# A nanobody against a bacterial sporulation protein

The target is a bacterial sporulation protein: MNNCFTQTVSEICGLEATTLITGYKYSVYNGHAVVVEGHKGIAVYNDCNVCFSLKKGKLAVKGSSLSVRCLEKDFAVIVGNIASVAVDNG

The starting nanobody, numbered sequentially like the target, is: QVKLEESGGGLVQAGGSLRLSCAASGRTSSISNMGWFRQTPGKERELVAAIILSDGTPHYADSVKGRFTISRDNAKSTVYLQMNSLKPEDTAVYYCAAKEKYGGFDYWGPGTQVTVSS

Backbone model:
Amino acid sequence: MNNCFTQTVSEICGLEATTLITGYKYSVYNGHAVVVEGHKGIAVYNDCNVCFSLKKGKLAVKGSSLSVRCLEKDFAVIVGNIASVAVDNG
Amino acid sequence: QVKLEESGGGLVQAGGSLRLSCAASGRTSSISNMGWFRQTPGKERELVAAIILSDGTPHYADSVKGRFTISRDNAKSTVYLQMNSLKPEDTAVYYCAAKEKYGGFDYWGPGTQVTVSS
Repeated sequence: MNNCFTQTVSEICGLEATTLITGYKYSVYNGHAVVVEGHKGIAVYNDCNVCFSLKKGKLAVKGSSLSVRCLEKDFAVIVGNIASVAVDNG
Repeated sequence: QVKLEESGGGLVQAGGSLRLSCAASGRTSSISNMGWFRQTPGKERELVAAIILSDGTPHYADSVKGRFTISRDNAKSTVYLQMNSLKPEDTAVYYCAAKEKYGGFDYWGPGTQVTVSS
């Protein structure tokens, strides 16, 4: 099913499927959690702001009571009160 | 229960270097990440550097990249922060912190003062 979704999104966006798989991805769950895949490390971490470096640009998670619950080389889970998630493409 | 103790803080002139150490004791086998936070009066604690204990992968705040190096010695349950090219802006209380794999940074040391004079 992921292969089917990737092909559909690739065709709509005019992108190769490998571009969608090999970059970064984030998922936001009910304003309480953000899962980040493909980050290049933490750039900022405090109670209201968790920012990751990406291959190009930054991913900023803003909110309150933010806590990084899983922090691995290219994977992270942030929990708390999520106000916004923004990408700055540099 | 995990207990953290920092050492190595002090007063240093701008451009100088310091090395902080943090020794962990207790149930350290459950700890997946350790790191350093810092706090100045009137501001929140902020991450300085963190390290994944299993493979040594470091993470750095933008403000310290290229100047600070985090490392670990798993046999001693100790992490180090080598702070080079120190600036007055680096003046803060530095805290060692640790987290279990799916927990937050819940274990904290008492902190050590680092003062960088101009």

Every structure and every effect on binding described here is computed, not measured.

## CDR3 and CDR2 along the target's V68–K73 stretch

The first step is Y102→A/G103→I in the nanobody's CDR3, and the predicted strength of binding shrinks sharply against the template, the best design so far. In the template, Y102 rests on the target's C70 and G103 just grazes its V68 and R69. The variant has no reliable docked position. Losing a ring and adding a branched side chain close to the target could each be responsible.

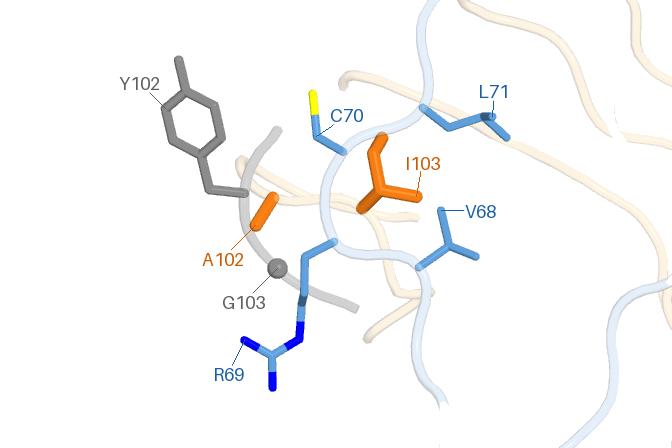
Y102→A/G103→I laid onto the template's pose near target V68, R69, C70 and L71, with old side chains gray, new ones orange and target residues blue. These views use one predicted model apiece and draw its polar contacts as dashes; the text follows the consensus of the predictions, so the two can differ.

With T57→D/H59→Y in CDR2, the modelled complex holds together far less tightly than the template's. T57 lies against the target's K73, while H59 hydrogen-bonds to the backbone of target I42 and leans on L71. An aspartate might seem a natural partner for that lysine, but the variant finds no dependable binding mode, and we cannot say which substitution is at fault.

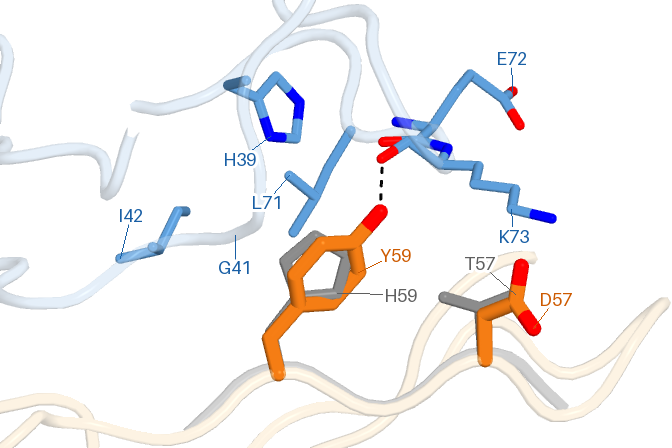
T57→D/H59→Y with target H39, G41, I42, L71, E72 and K73.

G103→Y/G104→N makes predicted binding much weaker. Both CDR3 glycines skim the target's V68 and R69, and G104 also comes near its S67. The variant cannot be placed with confidence. Glycine takes little room and allows unusual backbone angles, so the larger residues may crowd the target or reshape the loop.

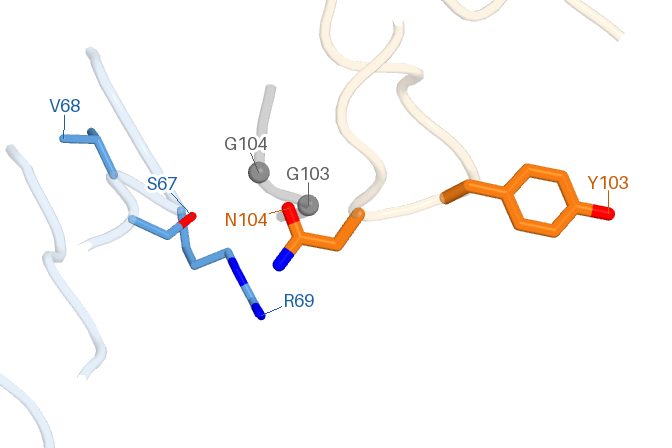
G103→Y/G104→N laid onto the template's pose beside target S67, V68 and R69.

Next, T57→P/F105→Y versus the template: the variant is expected to bind far more weakly. This step alters both the CDR2 contact with target K73 and the CDR3 ring that sits against target Y45, and no clear pose survives. Proline constrains the backbone, and tyrosine brings a hydroxyl into an aromatic contact. Either could be costly.

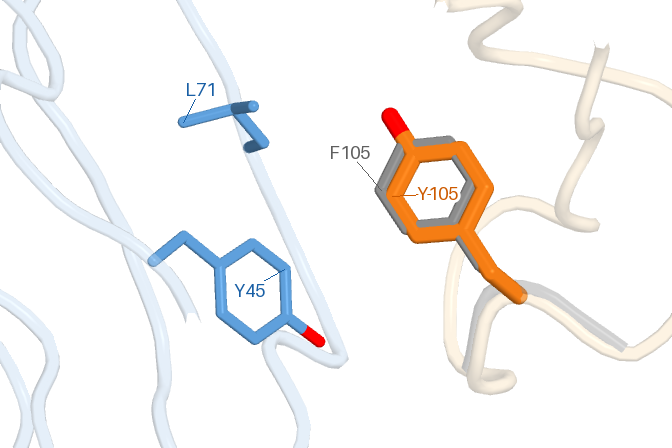
F105→Y laid onto the template's pose, with target Y45 and L71.

For the K99→Y variant, computed binding falls steeply. K99, in CDR3, lies along the target's R69 and hydrogen-bonds to its backbone. With this substitution alone, the nanobody no longer docks convincingly. I infer that a slender, flexible chain ending in a hydrogen-bond donor suits this spot, and that a rigid ring cannot reproduce its reach.

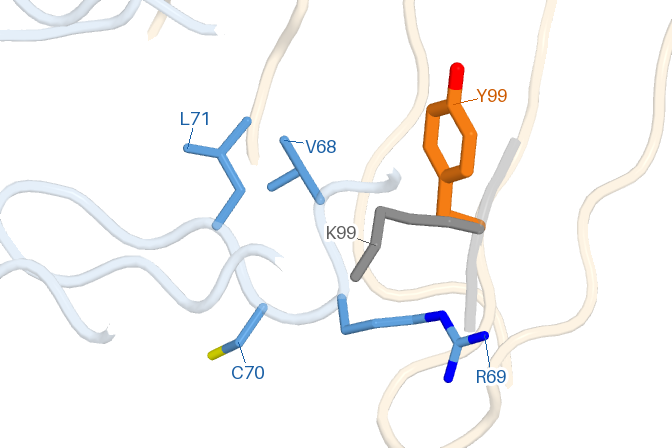
K99→Y laid onto the template's pose near target V68, R69, C70 and L71.

The H59→L/G103→W variant is predicted to grip the target far less tightly than the template does. Leucine could in principle keep the histidine's contact with target L71, but its side chain cannot hydrogen-bond to the I42 backbone. Tryptophan, meanwhile, puts the largest side chain where glycine brushed the target's V68 and R69. The pose is too uncertain to separate these effects.

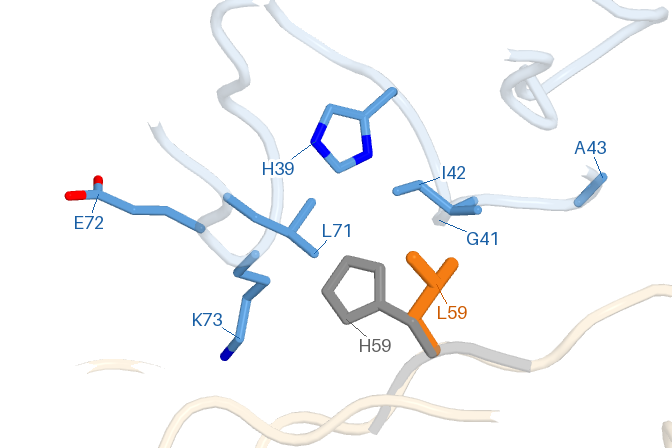
H59→L laid onto the template's pose among target H39, G41, I42, A43, L71, E72 and K73.

G103→F/G104→D also weakens modelled binding greatly. The glycines sit by the target's S67–R69 strand, where an aspartate might have paired with the arginine, yet no trustworthy complex emerges. Bulk at nanobody position 103 keeps accompanying this result, which suggests limited room, although it always comes with a second substitution.

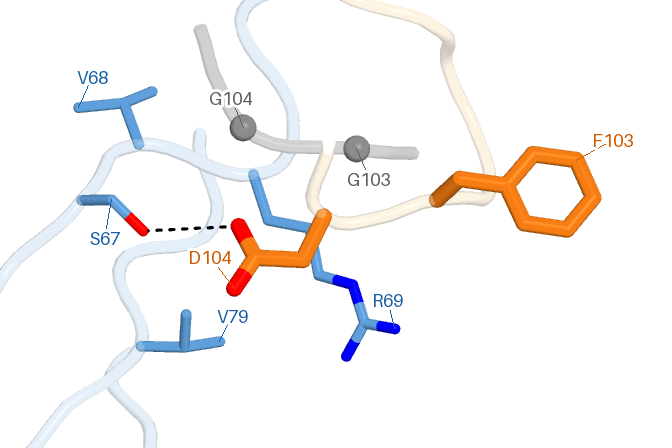
G103→F/G104→D with target S67, V68, R69 and V79.

## The nanobody's rim around target R69 and E72

Set I52→Q/K99→N against the template, and the variant is predicted to bind more weakly. I52, in CDR2, presses against the target's E72, whereas glutamine only brushes L71, E72 and K73. Asparagine at 99, presumably too short, loses both the hydrogen bond and the packing with target R69. The nanobody still docks, but both positions have loosened.

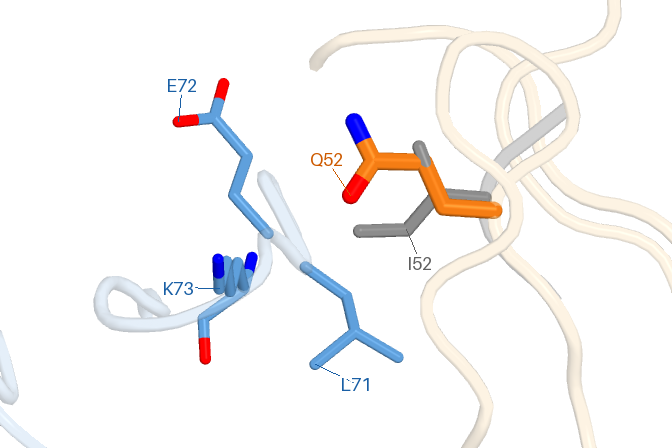
I52→Q beside target L71, E72 and K73.

For K101→E in CDR3, the expected strength of binding drops. The lysine makes only glancing contact with the target's R69, C70 and E72, and the glutamate makes none that lasts. Elsewhere, nanobody H59 settles against target I42 and nanobody Y102 gains a backbone-to-backbone hydrogen bond with target R69, without making up the difference. A negative charge near the target's E72 may be unwelcome.

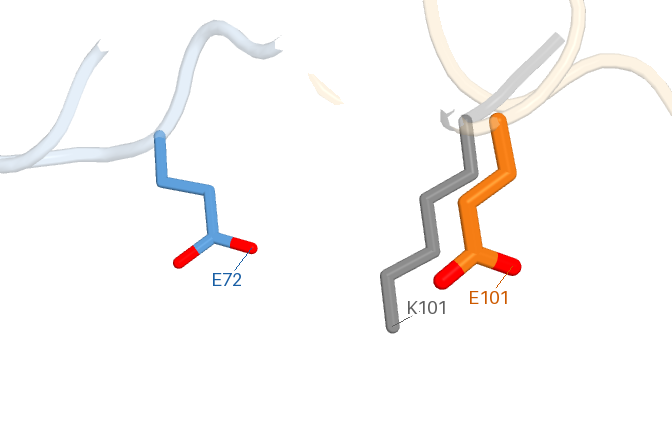
K101→E near target E72.

The complex with I52→D/K101→E is computed to be far less tight than the template's. Both original residues lie near the target's E72, and with two acids in their place there is no credible pose. Since K101→E alone does less damage, the aspartate probably adds to the loss, by giving up the isoleucine's packing and facing a like charge.

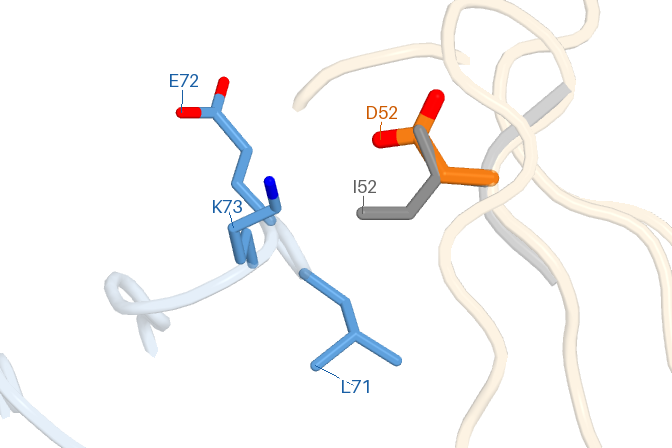
I52→D laid onto the template's pose, with target L71, E72 and K73.

K101→Y makes predicted binding weaker. Like glutamate, tyrosine loses the lysine's light touch on the target, and the same contacts appear between nanobody H59 and target I42 and between nanobody Y102 and target R69. The framework's E44 also loses its hydrogen bond to the backbone of target D47. Tyrosine is neutral, so repulsion cannot be the whole explanation at position 101.

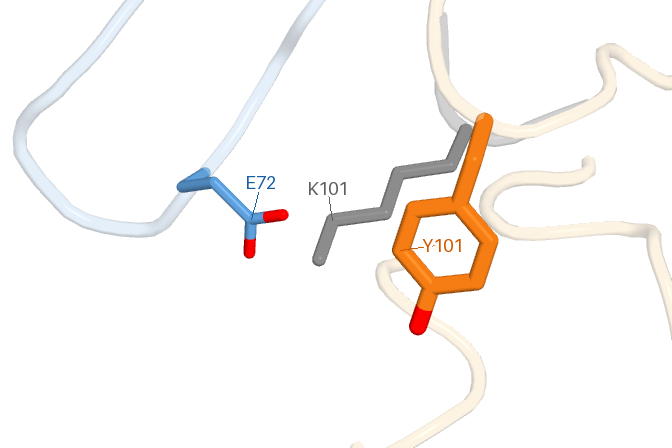
K101→Y near target E72.

## CDR3 against the target's S67–C70 strand

G104→I versus the template: the variant binds more weakly in the model. Where glycine merely skimmed the strand, isoleucine makes real contact with the target's S67 and R69, and nanobody Y102 picks up a backbone hydrogen bond to R69. The added contacts do not account for the loss. Perhaps fitting a branched side chain here strains the loop.

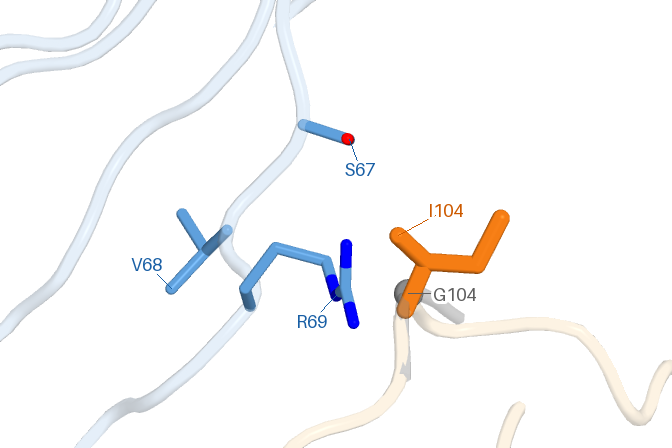
G104→I against target S67, V68 and R69.

For the I52→P/Y102→F variant, predicted binding shrinks a great deal. Proline gives up the contact with target E72 and only grazes L71. Phenylalanine forms the backbone hydrogen bond with target R69 but lacks the tyrosine's packing against C70, while nanobody H59 gains contact with target I42. Two side-chain contacts go together, so neither can take the blame alone.

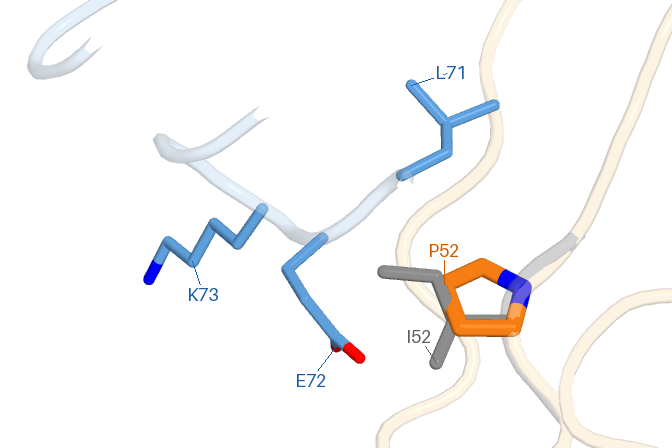
I52→P beside target L71, E72 and K73.

The Y102→D/F105→L variant is modelled as holding the target far less tightly than the template. The step removes the CDR3 rings that meet the target's C70 and Y45, and leaves no well-defined pose. A charged aspartate is a poor match for a largely nonpolar cysteine, and leucine offers a tyrosine no flat face, so both may contribute.

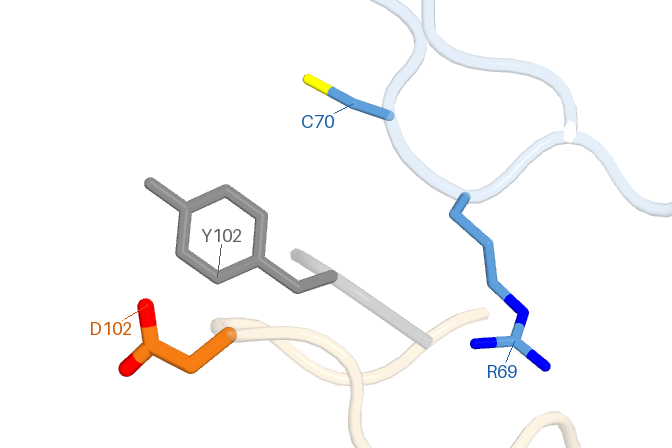
Y102→D laid onto the template's pose near target R69 and C70.

G104→M makes computed binding weaker. Methionine reaches the target's S67 and R69 just as isoleucine does, and nanobody E44 loses its hydrogen bond to the backbone of target D47. A flexible, unbranched chain fares poorly too, which points to size rather than branching as the difficulty at 104.

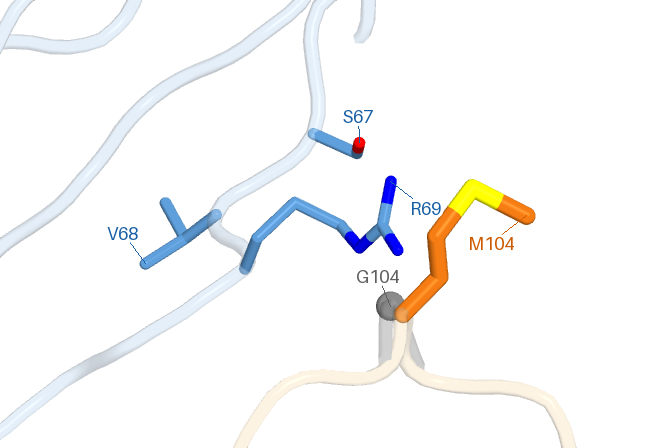
G104→M against target S67, V68 and R69.

## The target's K73 edge and the CDR3 tip

Compare T57→W with the template, and the variant is predicted to bind more tightly. Tryptophan meets the same target residue as threonine, K73, and no new partner appears. A broad indole can cover more of a lysine's hydrocarbon chain and interact favorably with its charge, which is a plausible explanation. This variant becomes the template.

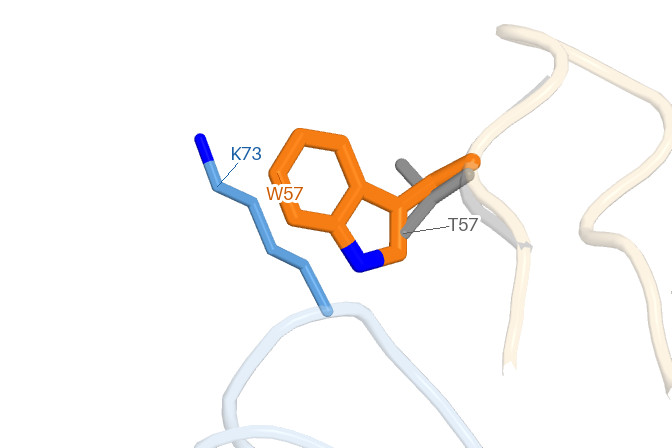
T57→W against target K73.

For G103→S/G104→A, added to W57, the predicted strength of binding grows. Both small residues graze the same stretch of target as the glycines did, and nanobody Y102 gains the backbone hydrogen bond with target R69. That bond also appears in weaker variants, so it is not a sufficient explanation. Small side chains may steady the loop without crowding the strand. Both substitutions are carried forward, their separate shares unknown.

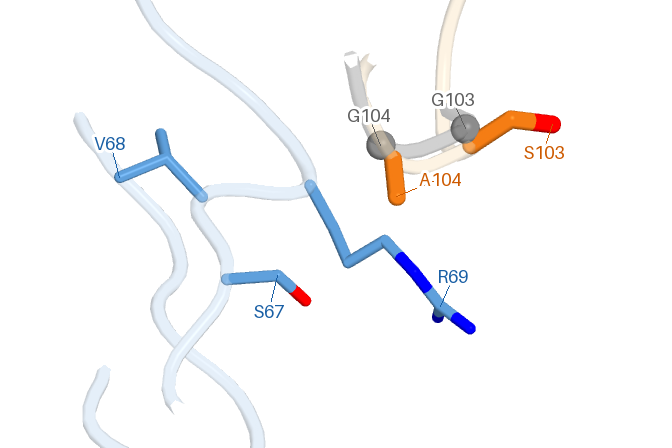
G103→S/G104→A beside target S67, V68 and R69.

The complex with K101→P/Y102→W is expected to be tighter than that of the updated template. Tryptophan keeps the backbone hydrogen bond with target R69 and adds packing against C70 and V77. Proline only brushes target R69, dropping the lysine's slight contact with E72. The gain comes despite the loss of hydrogen bonds from nanobody H59 to the target's I42 backbone and from nanobody K65 to target S53. The larger ring probably fills a nonpolar patch while proline stiffens the loop, but neither is tested alone. Both are kept.

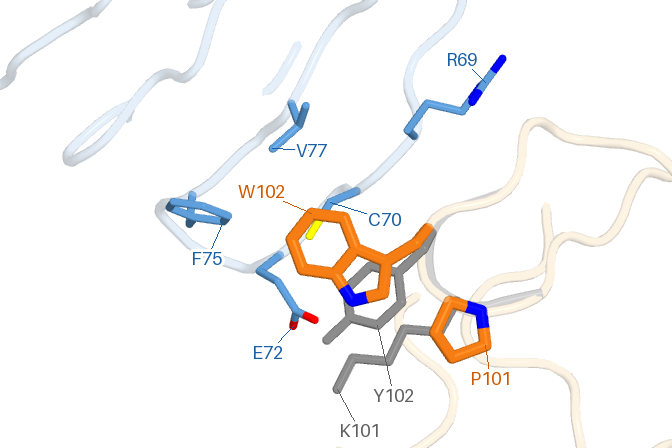
K101→P/Y102→W with target R69, C70, E72, F75 and V77.

## What this target wants

The best design carries T57→W/K101→P/Y102→W/G103→S/G104→A. It has a confidently modelled interface and is predicted to bind far more strongly than the starting nanobody.

Its sequence is: QVKLEESGGGLVQAGGSLRLSCAASGRTSSISNMGWFRQTPGKERELVAAIILSDGWPHYADSVKGRFTISRDNAKSTVYLQMNSLKPEDTAVYYCAAKEPWSAFDYWGPGTQVTVSS

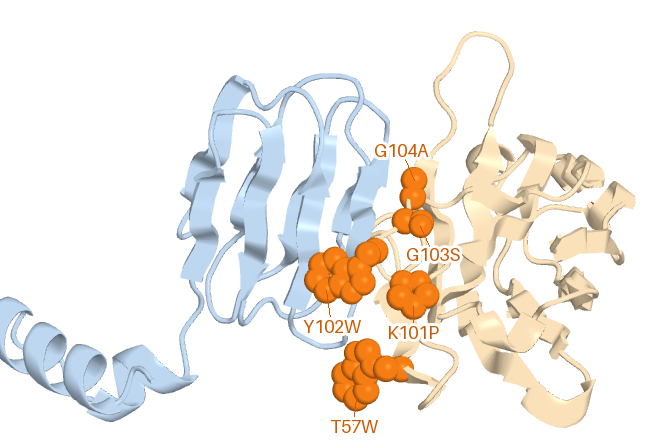
The whole final complex, with the target pale blue, the nanobody pale orange and side chains that differ from the start as orange spheres.

The predictions favor a nanobody that joins backbone hydrogen bonds to a few well-placed rings. Its framework does a good deal of the work, although no step tests it: F37 and L47 meet the target's Y45, L47 also touches I42, and D62 forms a salt bridge with the target's K58. Nanobody L47 and D62 pair backbone to backbone with target Y45 and A43, respectively.

In CDR2, the models favor tryptophan at 57 against the target's K73 and the original isoleucine at 52 against its E72. Nanobody H59 is best kept as well. In the final complex it touches the target's I42 and L71 and hydrogen-bonds to the E72 backbone.

In CDR3, they favor lysine at 99 to reach the target's R69 backbone, tryptophan at 102 over its C70 and V77, and the retained phenylalanine at 105 against its Y45. Position 101 needs no positive charge when proline accompanies W102, and positions 103 and 104 do best with serine and alanine together.

The clearest things to avoid, each predicted to weaken binding alone, are tyrosine at 99, glutamate or tyrosine at 101, and a large hydrophobic side chain at 104. Bulk at 103 and an acid at 52 also look unfavorable, though that evidence comes from paired substitutions.